Biochemist: The target is the ABC transporter ATP-binding protein NatA from Jeotgalibaca dankookensis: MRLKEGTPMFKIEGLSFQFDHEEIIQDLNFTMKSGTLACVIAPNGTGKTTLFRLIANRLKKNVGQIVIDGYDSHERVVFNSRLFFMEDAQRLTESFSALENLEVIKELWESTVDINEVVQLLQMESFQHKKVKKMSLGMRQKVLIAAAIVSDAQLLIFDEPLNALDLKNITLINALFLSLKKQGKMILLSSHNIYDLLEVTDNLYFLYQGKMRAVPNQLETIKAHYFELFN

The starting nanobody, numbered sequentially along its chain, is: QVQLQESGGGVVGPGGSLRLACAFSGRISSRIIPAWFRQTPGEERDFVAAIYKREGRTSYGDFVEGRFTITRDNAKNTVNLQMNFLKPEDTADYYCAAIVLTDGSEIYEYWGQGTQVTVSS

Structure prediction before any mutation:
Amino acid sequence: MRLKEGTPMFKIEGLSFQFDHEEIIQDLNFTMKSGTLACVIAPNGTGKTTLFRLIANRLKKNVGQIVIDGYDSHERVVFNSRLFFMEDAQRLTESFSALENLEVIKELWESTVDINEVVQLLQMESFQHKKVKKMSLGMRQKVLIAAAIVSDAQLLIFDEPLNALDLKNITLINALFLSLKKQGKMILLSSHNIYDLLEVTDNLYFLYQGKMRAVPNQLETIKAHYFELFN
Amino acid sequence: QVQLQESGGGVVGPGGSLRLACAFSGRISSRIIPAWFRQTPGEERDFVAAIYKREGRTSYGDFVEGRFTITRDNAKNTVNLQMNFLKPEDTADYYCAAIVLTDGSEIYEYWGQGTQVTVSS
Repeated sequence: MRLKEGTPMFKIEGLSFQFDHEEIIQDLNFTMKSGTLACVIAPNGTGKTTLFRLIANRLKKNVGQIVIDGYDSHERVVFNSRLFFMEDAQRLTESFSALENLEVIKELWESTVDINEVVQLLQMESFQHKKVKKMSLGMRQKVLIAAAIVSDAQLLIFDEPLNALDLKNITLINALFLSLKKQGKMILLSSHNIYDLLEVTDNLYFLYQGKMRAVPNQLETIKAHYFELFN
Repeated sequence: QVQLQESGGGVVGPGGSLRLACAFSGRISSRIIPAWFRQTPGEERDFVAAIYKREGRTSYGDFVEGRFTITRDNAKNTVNLQMNFLKPEDTADYYCAAIVLTDGSEIYEYWGQGTQVTVSS
């Protein structure tokens, strides 16, 4: 299916979800065009991870529609082949090396991405043969980002992807996010620290009362609205 | 929901050969990567081999040094590990594992109960 000019590549319409009779997501609407990065900001416990799990078909929504490239989320195999979401680095196979984990991802997503190029882009040469269980948290985070790139998925979802990284690696990964956007990828991520992501973020949202609320990507406006909504 | 059963372990002299088999059963509804691991007492599990959907693509742990070969029989839902030129340090419990991608794009690991290989001098 070809997208027409102005048609969103990724769309959520009227999404609702409750857990233990508490409504976590309430008539949420959201869209992304190809080649964009959207950042979701909210305090912990407001439903960011729940939203990502709903998008990835790991939680059953009560109502609503989620579509990638014209495929509805009910078409689970073709829909989920177009996204990558690994909730945290602890979901990696710990007895495998970094390189072996990337081979698993390449196989499971039927990707043609050159793993050696990704290793070079993320500067992983020195630890690519190290078992994940012996890696620092920052090394594991790089493996997770590498896995997302290796998947070749159209929608890359990250929950706090810059957490546990030093400034050198944050700069490296932001440059990679810019490159992925130029390739037409959609990047949907959460963060509680906007400073690290300001220059790469196209669209910024607060997750508030179960809805996405768009915010201008200007630091003082972001601060003012955050204080107004969450203080 | 994937069940794994190993067989073929035993006792062999140095330089000998053994062939391990792993039978897969249960719900095999998603993409799956079979693998072998081994564990000696007091040590963590160590990667031995994995075989990917494309039959020419395999991965081996460094200690294998060309001595082991992993193969897959899709018709029988089995994965085999041919072990040649066995050394006393290959003595371990050998575990079959499956890495499975679910319909929600989650990765799960399933493990068999293990089969003992003893290489005695």

Structural biologist: All the structures and outcomes here come from computation, not from experiment.

Biochemist: What does leucine in place of the binder's Glu106 do?

Structural biologist: This CDR3 glutamate lies against the target's Arg58 and forms a salt bridge with Arg91, though it is also near the negative Glu87. The variant is predicted to bind more weakly. Leucine meets the target's Phe84, Met86, Ile105 and Trp109, but the nanobody shifts and its framework loses contact with Ser95, Phe96 and Glu100. The salt bridge probably helps anchor the original arrangement.

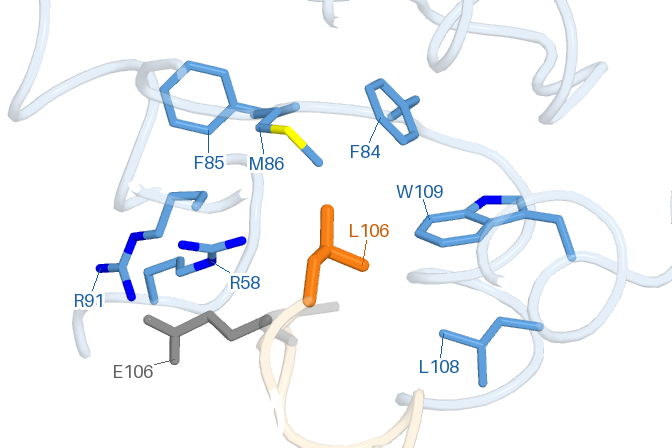
Leucine (orange) replaces Glu106 (gray), with target residues in blue, including Arg58, Met86, Arg91 and Trp109. Throughout, dashed lines are the polar contacts of just the one model drawn; the text counts only contacts that most of the models share.

Biochemist: And proline in place of Lys53, in CDR2?

Structural biologist: The lysine pairs with the target's Glu110, and its backbone hydrogen-bonds to Glu107. The substitution is predicted to be beneficial, making this variant the incumbent. Proline gives up both interactions but rests against Glu107, as the binder's Arg54 now does too. Its ring may stiffen the loop in a shape that suits this helix.

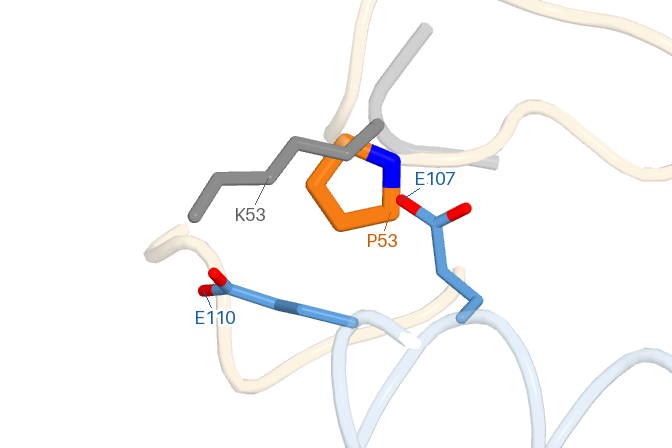
Proline replaces Lys53, shown with the target's Glu107 and Glu110.

Biochemist: What about proline in place of Ile107, in CDR3?

Structural biologist: The isoleucine touches the target's Leu108. Proline here is predicted to be deleterious. It keeps that contact, and the gains elsewhere outnumber the losses, so the contacts don't explain the result. Perhaps this stretch of CDR3 cannot accommodate proline's restricted backbone.

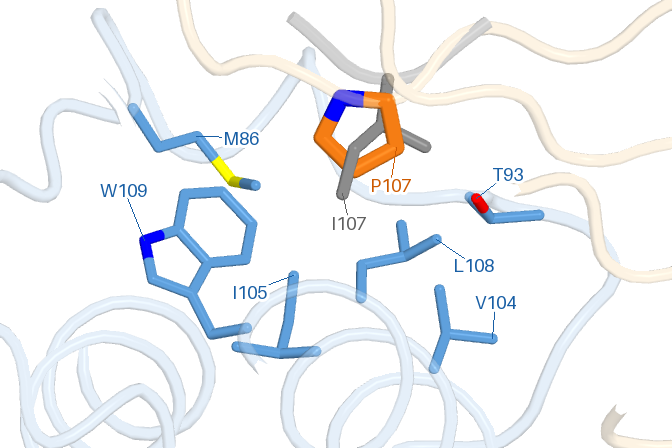
Proline replaces Ile107, near the target's Val104, Ile105, Leu108 and Trp109.

Biochemist: How does phenylalanine in place of the binder's Glu109 fare?

Structural biologist: That CDR3 glutamate only grazes the target's Thr93, Glu94 and Ser95. The variant is predicted to bind more tightly and becomes the incumbent, keeping Pro53. The new ring lies against the target's Thr93 and Phe96. The binder's Phe47 also reaches Phe96, and its Tyr52 and Ile99 reach Val104, although a few peripheral contacts go. An aromatic group likely suits this nonpolar patch better than a charge with no partner.

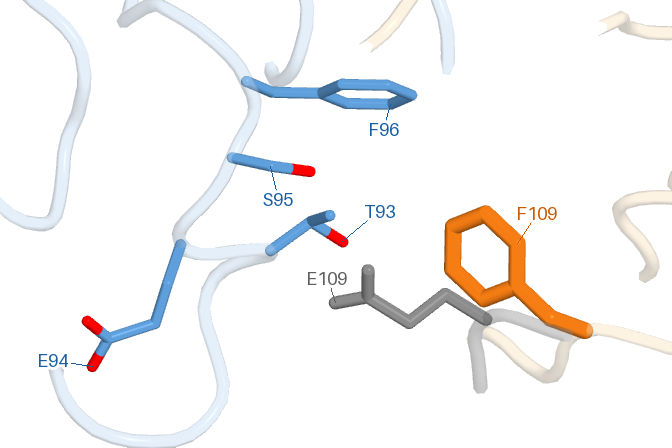
Phenylalanine replaces Glu109, beside the target's Thr93, Glu94, Ser95 and Phe96.

Biochemist: Suppose we have alanine in place of the binder's Ile107.

Structural biologist: In the incumbent, that isoleucine nestles among the target's Val104, Ile105, Leu108 and Trp109. The substitution is predicted to be neutral, so isoleucine stays. Alanine hardly reaches that surface, while the binder's Arg45 gains a backbone hydrogen bond to Ser95 and its Leu101 meets Asn80. These may compensate. Since a small residue is tolerated, proline's problem seems more likely to be backbone geometry than size.

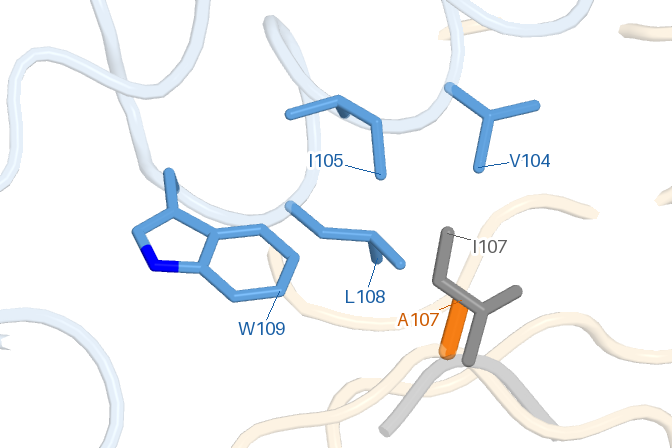
Alanine replaces Ile107, facing the target's Val104, Ile105, Leu108 and Trp109.

Biochemist: What happens with glutamine in place of Tyr52, in CDR2?

Structural biologist: The tyrosine spans Glu103, Val104 and Glu107 on a target helix. This variant is predicted to bind far more weakly than the incumbent. Glutamine retains only the Glu107 contact. A broad ring can cover both the valine and the nonpolar stems of the glutamates, which a slender polar side chain apparently cannot.

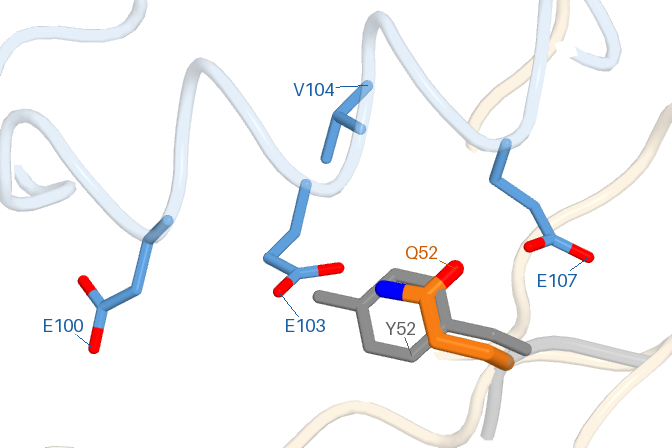
Glutamine replaces Tyr52, shown with the target's Glu100, Glu103, Val104 and Glu107.

Biochemist: And tyrosine in place of the binder's Glu106?

Structural biologist: The glutamate now has salt bridges to the target's Arg58 and Arg91, with Glu87 still nearby. Weaker binding is predicted. Tyrosine still leans on Arg58 but cannot pair with the arginines' charges. Leucine also loses the charge, so an acid here seems worth its proximity to Glu87.

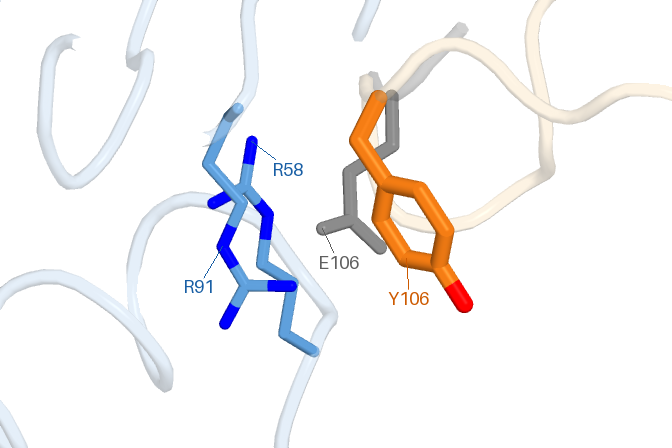
Tyrosine replaces Glu106, next to the target's Arg58 and Arg91.

Biochemist: What about aspartate in place of Ile33, in CDR1?

Structural biologist: The isoleucine sits against the target's Val104, Glu107 and Leu108. The substitution is predicted to be strongly deleterious. Aspartate loses the valine and leucine and brings a negative charge up to Glu107. The binder's Phe47, Tyr52 and Pro53 each shed a contact too. Lost hydrophobic packing and charge repulsion probably both contribute.

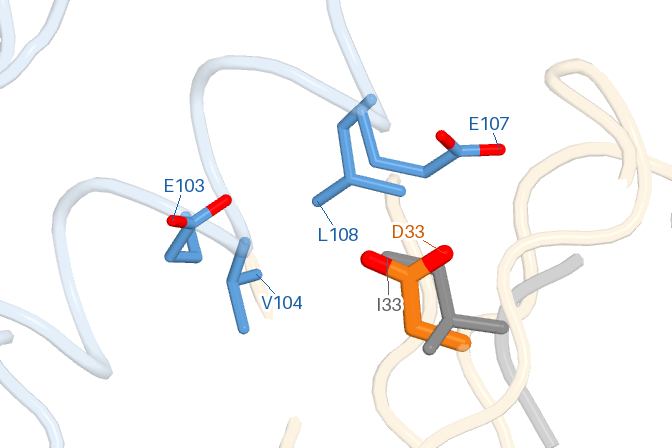
Aspartate replaces Ile33, near the target's Glu103, Val104, Glu107 and Leu108.

Biochemist: How does valine in place of Gly104, in CDR3, compare?

Structural biologist: The glycine's backbone hydrogen-bonds to the target's Arg58. The predicted effect is neutral, and the incumbent stands. Valine touches Asn57 and Arg58, and its backbone bonds to Asn80 instead. Meanwhile the binder's Asp103 and Ser105 lose their backbone bonds to Asn80 and Arg58, respectively. The loop appears to trade one set of contacts for a comparable one.

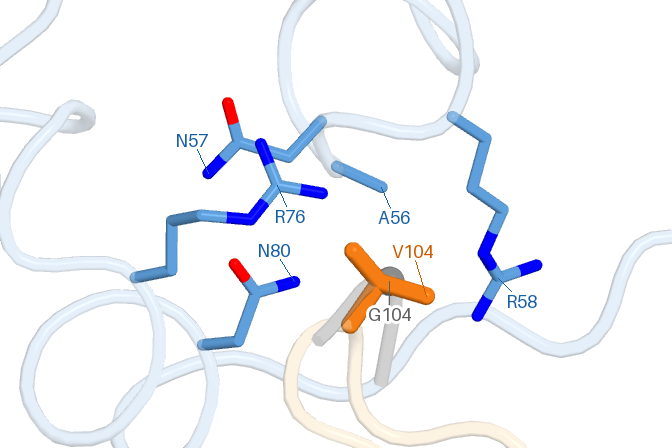
Valine replaces Gly104, shown with the target's Asn57, Arg58, Arg76 and Asn80.

Biochemist: And methionine in place of its neighbor, Ser105?

Structural biologist: The serine hydrogen-bonds to the backbone of the target's Asn80, and through its own backbone to Arg58. The variant is predicted to bind more weakly. Methionine keeps the Arg58 bond and touches Asn80 and Trp109, but the serine's bond to Asn80 disappears, and the binder's Ile107 loses the target's Ile105 and Leu108. The longer side chain may crowd the loop out of position.

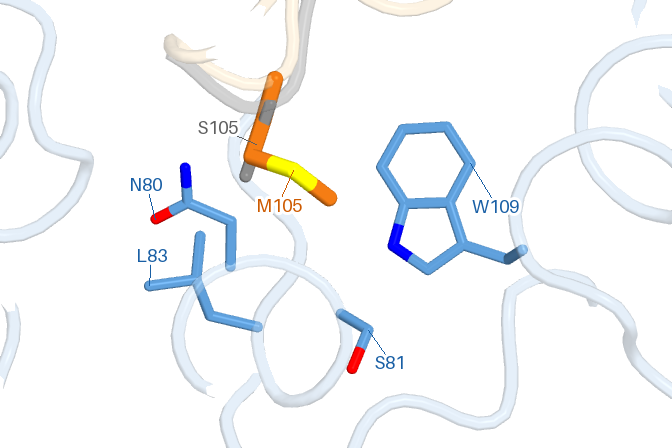
Methionine replaces Ser105, among the target's Asn80, Ser81, Leu83 and Trp109.

Biochemist: What does asparagine in place of the binder's Asp103 do?

Structural biologist: This CDR3 aspartate rests on the target's Arg76 and makes a backbone hydrogen bond to Asn80. The substitution is predicted to be neutral and is not kept. Asparagine, similar in shape, preserves both contacts, suggesting that the charge contributes little here.

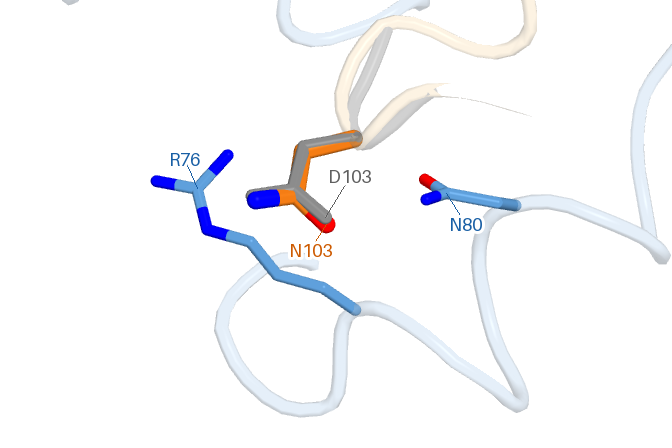
Asparagine replaces Asp103, beside the target's Arg76 and Asn80.

Biochemist: What about glutamine in place of Glu55, in CDR2?

Structural biologist: The glutamate makes only glancing contact with the target's Glu107. Tighter binding is predicted, so glutamine joins Pro53 and Phe109 in a new incumbent. It hydrogen-bonds to the backbone of the target's Glu103, lies along Lys106, and bonds to Glu107 through both side chain and backbone. An amide can donate hydrogen bonds where a carboxylate cannot, and removing the charge likely lets the residue settle against this acidic helix.

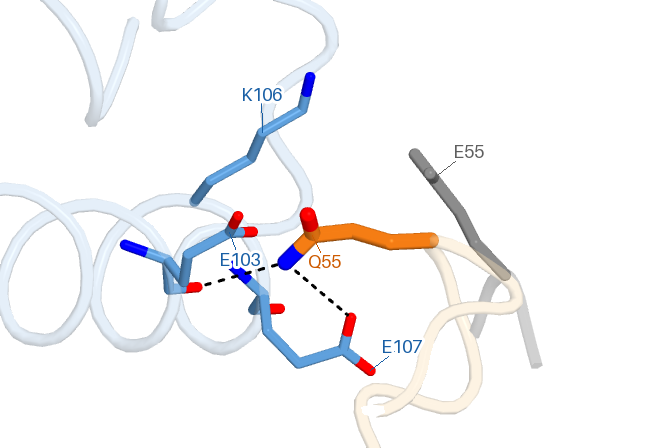
Glutamine replaces Glu55, shown with the target's Glu103, Lys106 and Glu107.

Biochemist: How does glycine in place of the binder's Ser105 fare?

Structural biologist: Besides its hydrogen bonds to the target's Arg58 and Asn80, the serine now fits against Asn80 and Leu83. The change is predicted to be neutral, so serine remains. Glycine holds only the backbone bond to Arg58, while the binder's Asp103 gains a salt bridge with Arg76. Glycine and methionine both lack the hydroxyl, so methionine's penalty more plausibly comes from its bulk.

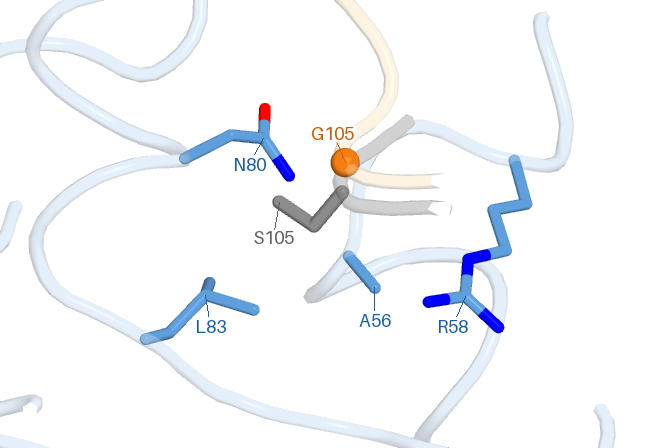
Glycine replaces Ser105, near the target's Ala56, Arg58, Asn80 and Leu83.

Biochemist: And arginine in place of Ser30, in CDR1?

Structural biologist: That serine has no consistent contact with the target. The variant is predicted to bind about as tightly as the incumbent, which stays. Arginine merely brushes the target's Val77, so the position is probably too peripheral to matter much.

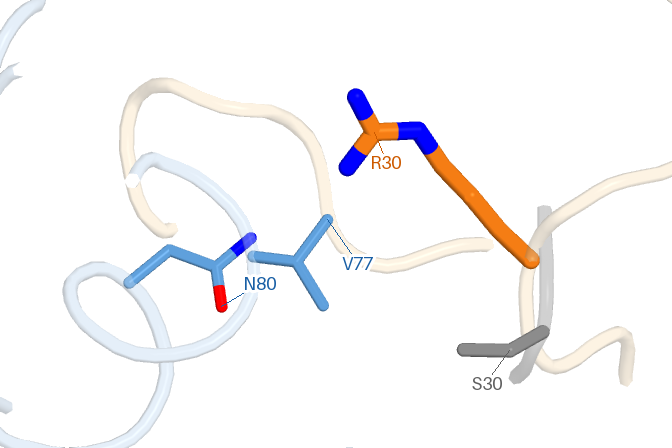
Arginine replaces Ser30, shown with the target's Val77 and Asn80.

Biochemist: Which design comes out best overall?

Structural biologist: The one with proline in place of Lys53, glutamine in place of Glu55 and phenylalanine in place of Glu109. Its interface is modelled with confidence, and it is predicted to bind far more tightly than the starting nanobody: QVQLQESGGGVVGPGGSLRLACAFSGRISSRIIPAWFRQTPGEERDFVAAIYPRQGRTSYGDFVEGRFTITRDNAKNTVNLQMNFLKPEDTADYYCAAIVLTDGSEIYFYWGQGTQVTVSS

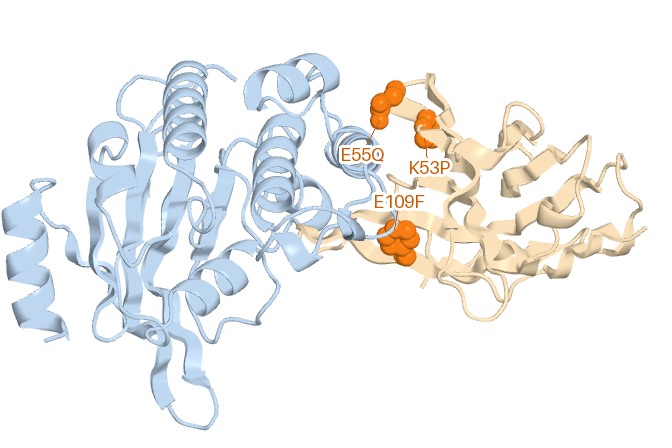
The final complex, with the target pale blue, the binder pale orange and the side chains that differ from the start as orange spheres.

Biochemist: So what does this target want from a binder?

Structural biologist: The predictions favor nonpolar cover for the target's helix around Val104 and Leu108, with the binder's hydrophobic Ile33 and aromatic Tyr52 the most costly residues to replace among those tested. They also favor an aromatic ring at binder position 109, against the target's Thr93 and Phe96. Facing the target's acidic Glu103 and Glu107, CDR2 does best with proline at 53 and an uncharged hydrogen-bond donor at 55. In CDR3, position 106 prefers an acid to pair with the target's Arg91, and 105 a small residue that keeps its backbone bond to Arg58. Binder positions 30, 103 and 104 tolerate the substitutions tried, and 107 accepts alanine. The predictions argue against negative charge beside the target's Glu107, and against a binder with no ring at 52, bulk at 105, an uncharged residue at 106 or proline at 107.